# Side-chain swaps in a nanobody against a DUF4468 protein

The target is a DUF4468 domain-containing protein from Flavobacteriia.

Target sequence: MHKLFLILLVSTFSFSQEKEFTITQIDSIVKTIQPKMESSGILKKNKKTIGGFGNTTYEYKNKLIYSYYTETTKDKEFEFFHYYEFYYINEKPIFIKINIEKSNNKDYSVDAFNINLSETESTSFKEIKNPFLINLRMKLNRIIFDFINKKMPE

Starting nanobody, numbered sequentially along its chain: ELQLVESGGGLVQAGGSLTVSCAASGDSFIIYNVGWSRQAPGKERELVAEITPGRRTNYADTVKGRFTISRDNAKNTLYLQMNSLKPEDTAMYYCAAGPFPLSKGSQPHWGQGTQVTVSG

Structure prediction before any mutation:
């Protein structure tokens, strides 16, 4: 069982604060508006549904401010539910909240952490040797690319 | 398109039990977080229970130990078993579904609700 390598958020919020919206303000706005785009899909194997994904974007004054991506998967032992929240200023990603649930009949765990993208990369190349974290960063980059280009991931 | 229809509400005496159900349409039920919210007269709607696609459950403190949420993905059906009912549980119970956890304040799809009334 691989331990999740926690990517610590190094907050420079007061230093990097934009004149537009904070993360909390974006959360408040999102609660008051309708999503701009929604998409979902299911994954079947031998006509049995084994997982899937869902995603939604939110715009304010025609600019992307927030999006989320969710995904369900399972292997023989565990079911996984991922949900990622992406925050944007001037349509540039600045902050990601990550939640990964892992469960079966006996065990349950949640890994939750944040990534501050307004900072430079906080991890060195050597710190990204963990295959799980490398795959996660690659996956997050692909998802962000799709959202910014107004395409729905996966 | 996802549609949610609740059933099973009714009048029950305090201390009694009741099961409410929510039938969902479409192929996407299995990828949704689903749950129950309730709204009592003069109060704001509150999340009662939710269950993730991975079957992780979450309950409001006021119902923990008395209510059990479950889902049957083959039947596209969500259940709430309510035991040891109290007059304070009287409310309209709404089924909710969305790809994001309900406890995180997302805007889910809502059903029309089913009334549960606990007398005594």
């Amino acid at each position: 069982m691989h331990k999740l390598f926690l990517i610590l958020l190094v907050s420079t919020f007061s230093f990097s604060q934009e004149k537009e919206f904070t993360i909390t303000q974006i959360d408040s706005i999102v609660k008051t508006i309708q999503p701009k785009m929604e998409s979902s899909g299911i994954l079947k194997k031998n006509k049995k549904t084994i997982g899937g994904f869902g995603n939604t974007t939110y715009e304010y004054k025609n600019k992307l401010i927030y999006s989320y991506y969710t995904e369900t998967t399972k292997d023989k032992e565990f079911e996984f539910f991922h949900y990622y929240e992406f925050y944007y200023i001037n349509e540039k990603p600045i902050f990601i909240k990550i939640n990964i649930e892992k469960s079966n009949n006996k065990d349950y765990s949640v890994d939750a952490f944040n990534i501050n993208l307004s900072e430079t990369e906080s991890t060195s190349f050597k710190e990204i040797k963990n295959p799980f974290l490398i795959n996660l960063r690659m996956k997050l980059n692909r998802i962000i690319f799709d959202f910014i280009n107004k395409k729905m991931p996966e | 398109e996802l549609q949610l229809v609740e059933s099973g509400g009714g009048l029950v005496q305090a201390g009694g039990s009741l099961t409410v159900s929510c039938a969902a349409s479409g192929d996407s039920f299995i990828i949704y977080n689903v749950g129950w919210s309730r709204q009592a007269p003069g109060k704001e709607r509150e999340l009662v229970a939710e269950i993730t696609p991975g079957r992780r459950t979450n309950y409001a403190d006021t119902v923990k130990g008395r209510f059990t949420i479950s889902r049957d993905n083959a039947k596209n059906t969500l259940y709430l078993q309510m035991n040891s009912l109290k007059p304070e549980d009287t409310a309209m119970y709404y089924c909710a579904a969305g790809p994001f956890p309900l406890s995180k304040g997302s805007q889910p799809h809502w059903g029309q609700g089913t009334q549960v009334t606990v007398s005594g």

Every structure and outcome here is computed by a prediction model, with no binding measured.

## Asn33 to Arg, Thr52 to Arg, Gly54 to Asn

How do these three swaps affect binding? Predicted binding is greatly impaired, so the starting design remains the baseline.

Originally, binder Asn33 grazes target Phe81, binder Thr52 rests against target Phe81 and Glu101, and binder Gly54 makes a backbone hydrogen bond to target Ser103. The variant cannot be placed reliably, perhaps because the larger side chains crowd this patch.

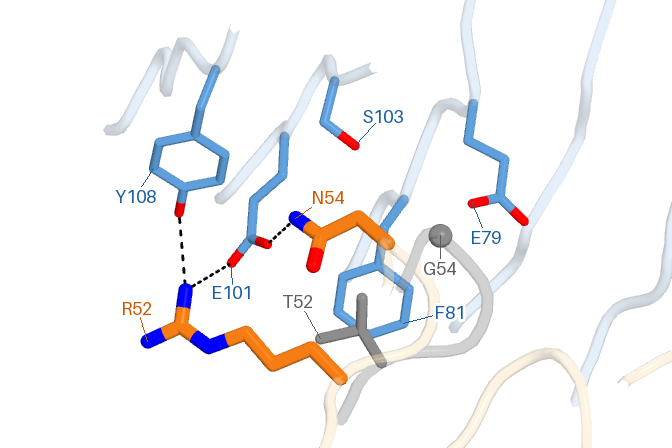
Gly54 to Asn and Thr52 to Arg, with old side chains gray, new ones orange, and target residues including Phe81, Glu101 and Ser103 blue. These views use one predicted model apiece and draw its polar contacts as dashes; only those that persist from model to model count as bonds in the text.

## Asp27 to Phe, Ile30 to Thr, Arg56 to Tyr

Does this trio give the target a stronger partner? No, a much weaker one is predicted.

In the baseline, binder Asp27 brushes target Ile42, and binder Ile30 leans on target Thr49. Binder Arg56 lies against target Tyr108 and forms a salt bridge with target Glu101. Tyrosine cannot supply that charge, but the variant's position is uncertain and no single swap can be blamed.

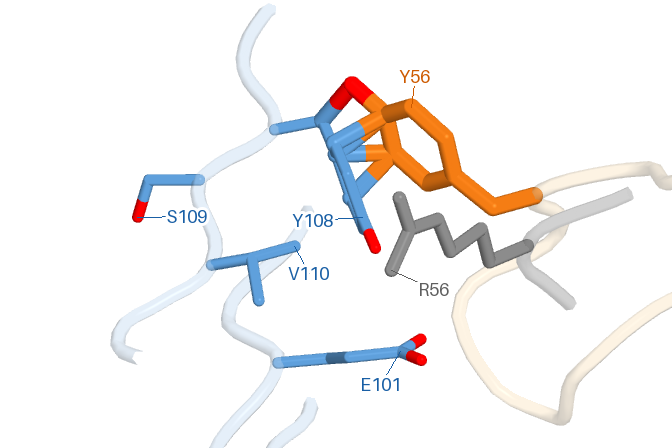
Arg56 to Tyr beside target Glu101, Tyr108 and Val110.

## Arg55 to Gly

If Arg55 to Gly were the only difference, would binding stay the same? No, it is predicted to decrease.

This CDR2 arginine only skims target Glu79, yet without it the model finds no convincing arrangement. Glycine may remove a charge attraction or loosen the loop.

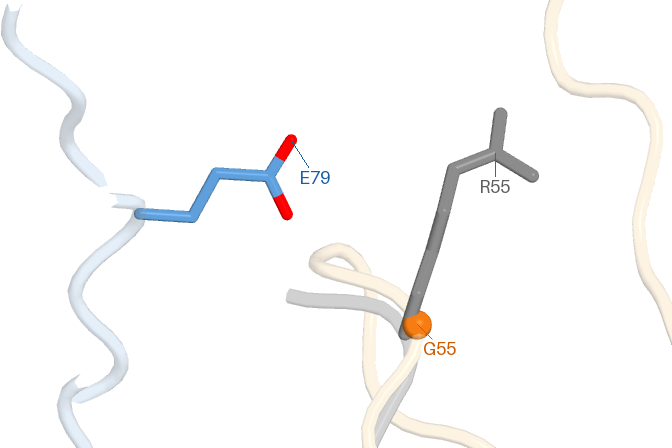
Arg55 to Gly near target Glu79, overlaid on the earlier design's pose.

## Asn33 to Asp

Would you regret ordering Asn33 to Asp? Not really; predicted binding is about unchanged, and the baseline keeps Asn.

This CDR1 asparagine has only a marginal contact with target Phe81. Aspartate, similar in size but charged, makes no lasting contact, suggesting there is little to lose here.

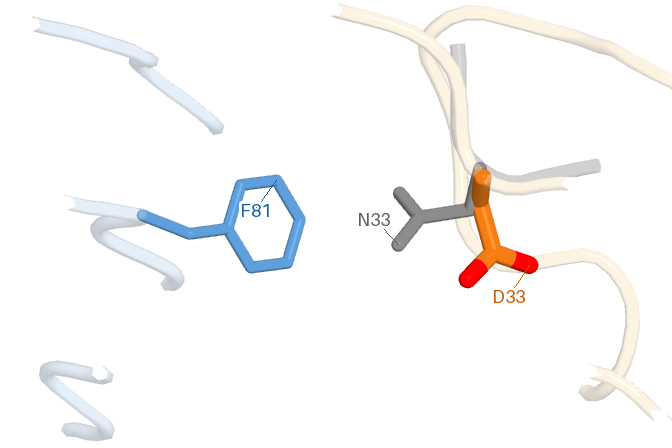
Asn33 to Asp beside target Phe81.

## Thr52 to Ile

What happens to predicted affinity with Thr52 to Ile? It falls sharply.

The binder's threonine sits between aromatic Phe81 and charged Glu101 on the target, a setting that plausibly suits its methyl and hydroxyl groups. Isoleucine is bulkier and nonpolar, which may explain why no dependable complex emerges.

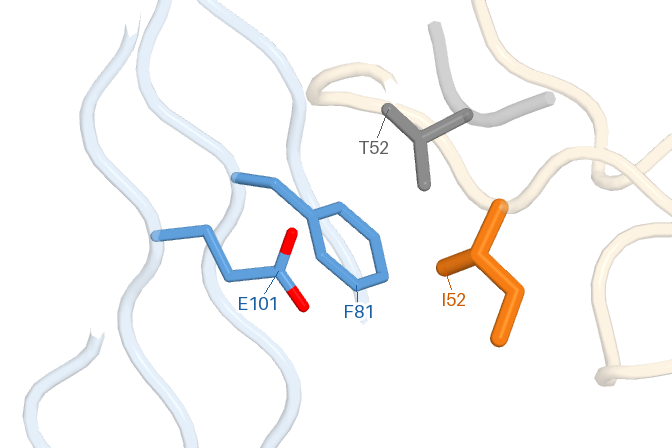
Thr52 to Ile beside target Phe81 and Glu101.

## Pro101 to Glu

What is the binding outcome of Pro101 to Glu? Modelled binding is severely impaired.

This CDR3 proline lies against target Tyr83. Glutamate trades a rigid, nonpolar ring for a flexible, charged chain, probably a poor match for an aromatic neighbour, and the nanobody's placement becomes uncertain.

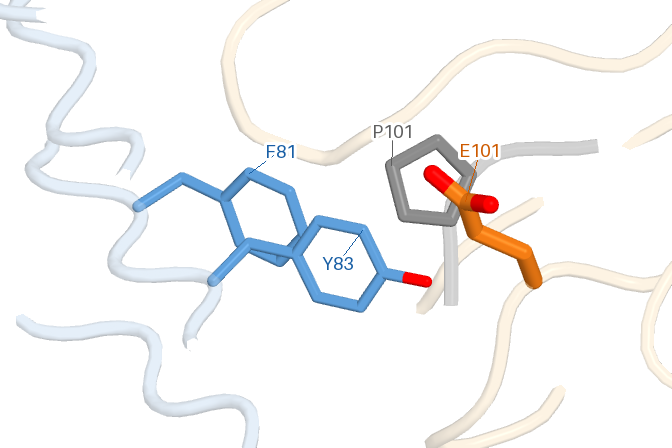
Pro101 to Glu near target Phe81 and Tyr83.

## Gly54 to Ala

Does Gly54 to Ala make a stronger partner? Yes, a far stronger one is predicted, and this design becomes the baseline.

Alanine preserves the backbone hydrogen bond to target Ser103 and adds contact with target Glu101. Its methyl group probably fills a small space and may also steady CDR2.

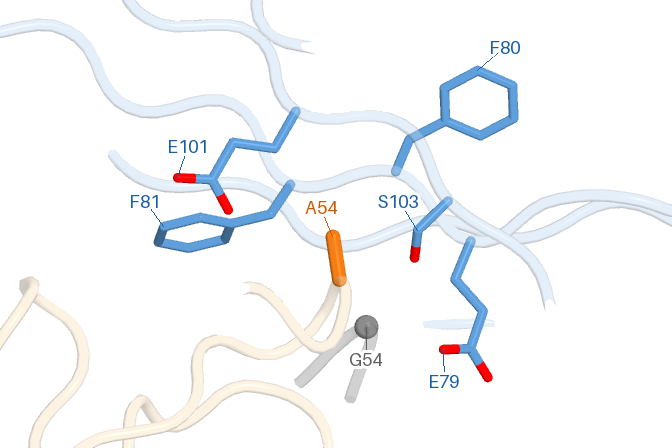
Gly54 to Ala among target Phe81, Glu101 and Ser103.

## Thr52 to Ser, Pro53 to Arg, Lys104 to Leu

Would binding hold with just these three swaps? No, it is expected to decrease steeply.

In the new baseline, binder Thr52 touches target Phe81 and hydrogen-bonds to target Glu101. Binder Pro53 meets target Thr72 and Phe81, while binder Lys104 rests on target Tyr83. Disturbing this aromatic patch may be costly, but the variant yields no trustworthy structure to show how.

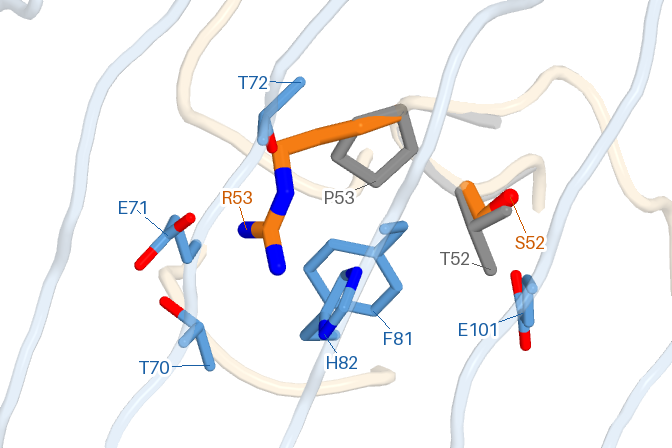
Pro53 to Arg and Thr52 to Ser near target Thr72, Phe81 and Glu101, overlaid on the earlier design's pose.

## Ser28 to Ile, Ala54 to Gly, Gln107 to Asn

Is this combination an order you would regret? Probably; predicted binding gets much worse.

Binder position 28 still only grazes target Ile42, and binder position 107 keeps its hydrogen bond to target Gln34. The restored glycine loses both close contact with target Glu101 and the bond to target Ser103. Given alanine's earlier effect alone, that reversal is the likeliest cause.

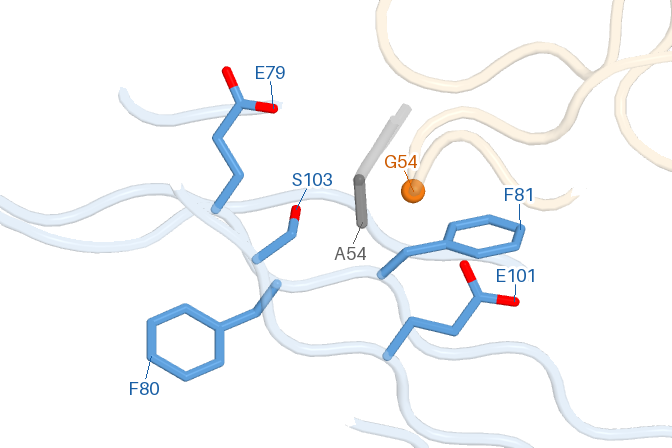
Ala54 to Gly among target Phe81, Glu101 and Ser103.

## Ala54 to Trp

How does predicted affinity respond to Ala54 to Trp? It drops a long way.

Alanine fits against target Glu101 while its backbone bonds to target Ser103. Tryptophan's double ring is probably too large for that space, and the model cannot settle on a complex.

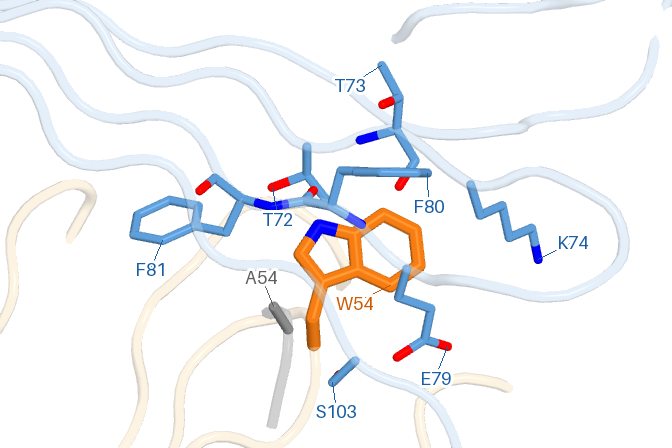
Ala54 to Trp near target Thr72, Glu79, Phe81 and Ser103, overlaid on the earlier design's pose.

## Asp27 to Leu

How would you characterise binding after Asp27 to Leu? It is predicted to be impaired.

Both side chains at this CDR1 position make only glancing contact with target Ile42, so the contacts do not explain the loss.

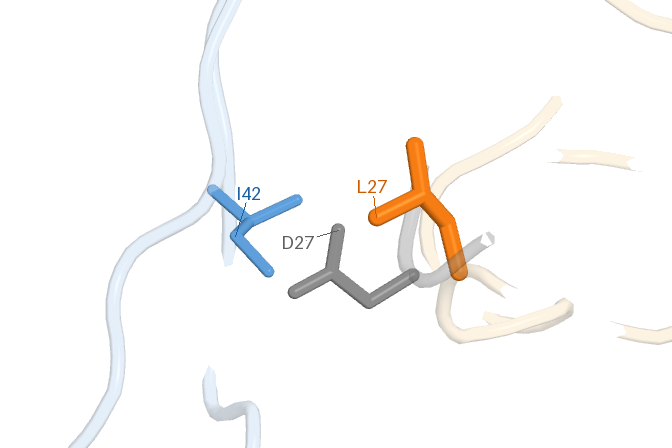
Asp27 to Leu beside target Ile42.

## Tyr32 to His, Asn33 to Met, Gly105 to Asp

Does the target gain a stronger partner from these swaps? No, the prediction is a far weaker one.

Binder Met33 keeps asparagine's contact with target Phe81 and also reaches target Tyr83. Binder position 32 loses its faint touch on target Ser40, and binder position 105 has no steady contact either way.

Elsewhere, binder Pro99 loses its backbone hydrogen bond to target Thr70, while binder Phe100 and Pro101 lose contact with target Tyr83 and Phe81, respectively. Together, the swaps appear to unsettle CDR3.

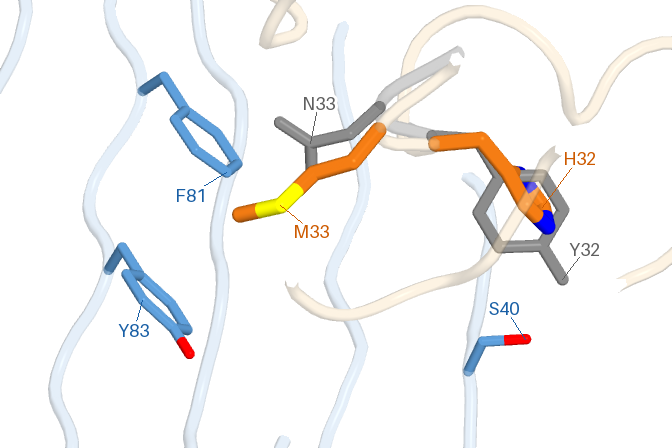
Asn33 to Met and Tyr32 to His near target Ser40, Phe81 and Tyr83.

## Pro53 to Val, Phe100 to Asn, Lys104 to Leu

With only these differences from the baseline, would binding remain the same? No, computed binding decreases greatly.

In the baseline, binder Phe100 nestles among target Tyr68, Thr70, Tyr83 and Glu85, a surface that small, polar asparagine probably cannot cover. Binder Pro53, against target Thr72 and Phe81, and binder Lys104, against target Tyr83, change too. The variant has no reliable placement, and the three effects cannot be separated.

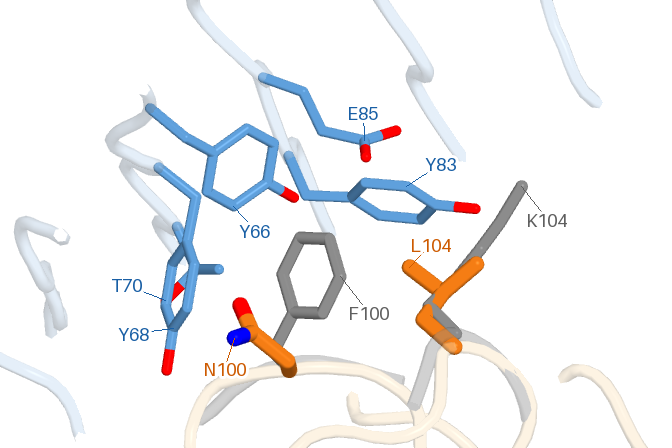
Phe100 to Asn and Lys104 to Leu near target Tyr68, Thr70, Tyr83 and Glu85.

## Ala54 to Ser

Would ordering Ala54 to Ser bring regret? Probably; modelled binding gets worse.

Serine keeps the backbone bond to target Ser103 and replaces alanine's packing against target Glu101 with a hydrogen bond. That bond may not repay the cost of stripping water from the hydroxyl.

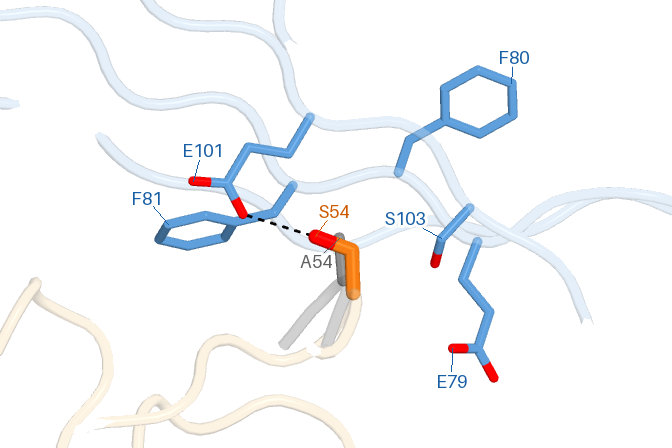
Ala54 to Ser among target Phe81, Glu101 and Ser103.

## Pro99 to Leu, Ser106 to Thr, Gln107 to Asn

Where does predicted affinity go with these CDR3 swaps? It rises substantially, making this design the baseline.

Binder Leu99 gives up proline's backbone bond to target Thr70 and settles against target Ser40 and Gly54, small residues that may leave room for it. Binder Thr106 lightly touches target Tyr58 and Tyr68, whereas serine has no steady contact. Binder Asn107 retains the hydrogen bond to target Gln34.

Elsewhere, binder Ile30 gains contact with target Ile50, and binder Lys104 leaves target Tyr83. Better packing is a plausible explanation, but the credit belongs to the three swaps together.

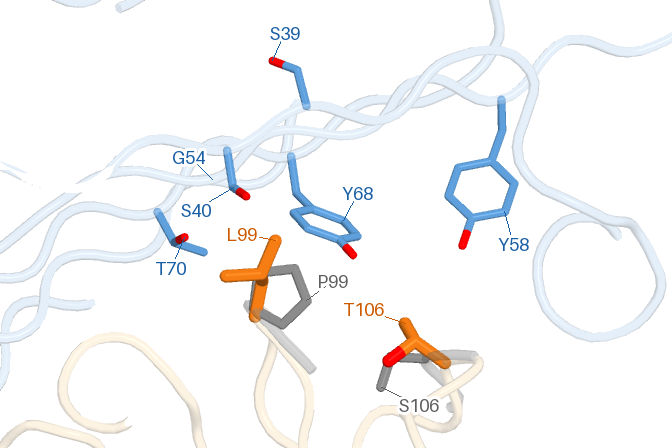
Pro99 to Leu and Ser106 to Thr near target Ser40, Gly54, Tyr58 and Tyr68.

## The design with Ala54, Leu99, Thr106 and Asn107

The best design overall carries Gly54 to Ala, Pro99 to Leu, Ser106 to Thr and Gln107 to Asn. It is predicted to bind far better than the start, with a confidently modelled interface.

Final sequence: ELQLVESGGGLVQAGGSLTVSCAASGDSFIIYNVGWSRQAPGKERELVAEITPARRTNYADTVKGRFTISRDNAKNTLYLQMNSLKPEDTAMYYCAAGLFPLSKGTNPHWGQGTQVTVSG

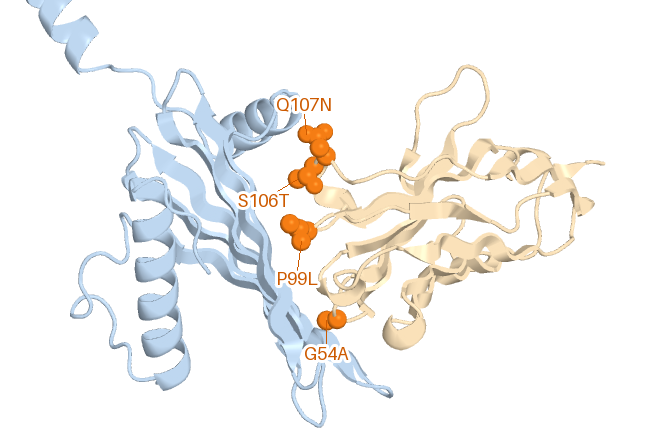
The whole final complex, with the target pale blue, the binder pale orange, and side chains that differ from the start as orange spheres.

## What this target wants from a binder

The predictions favor a closely fitted CDR2 around target Phe81, Glu101 and Ser103. On the binder, that means small, polar Thr52, compact Pro53 and alanine at 54, where glycine, serine and tryptophan all fare worse. Binder Arg55 and Arg56 supply positive charges for target Glu79 and Glu101.

In CDR3, they favor nonpolar side chains: binder Leu99 over target Ser40 and Gly54, and binder Phe100 and Pro101 against the aromatic patch of target Tyr68, Phe81 and Tyr83. An amide at binder position 107 hydrogen-bonds to target Gln34.

In CDR1, binder Ile30 and Ile31 cover target Thr49 through Gly52. Binder Asp27 is preferred to leucine and forms a salt bridge with target Lys44 in the final model.

The predictions argue against extra bulk at binder position 52, anything tried other than alanine at 54, glycine at 55 and glutamate at 101.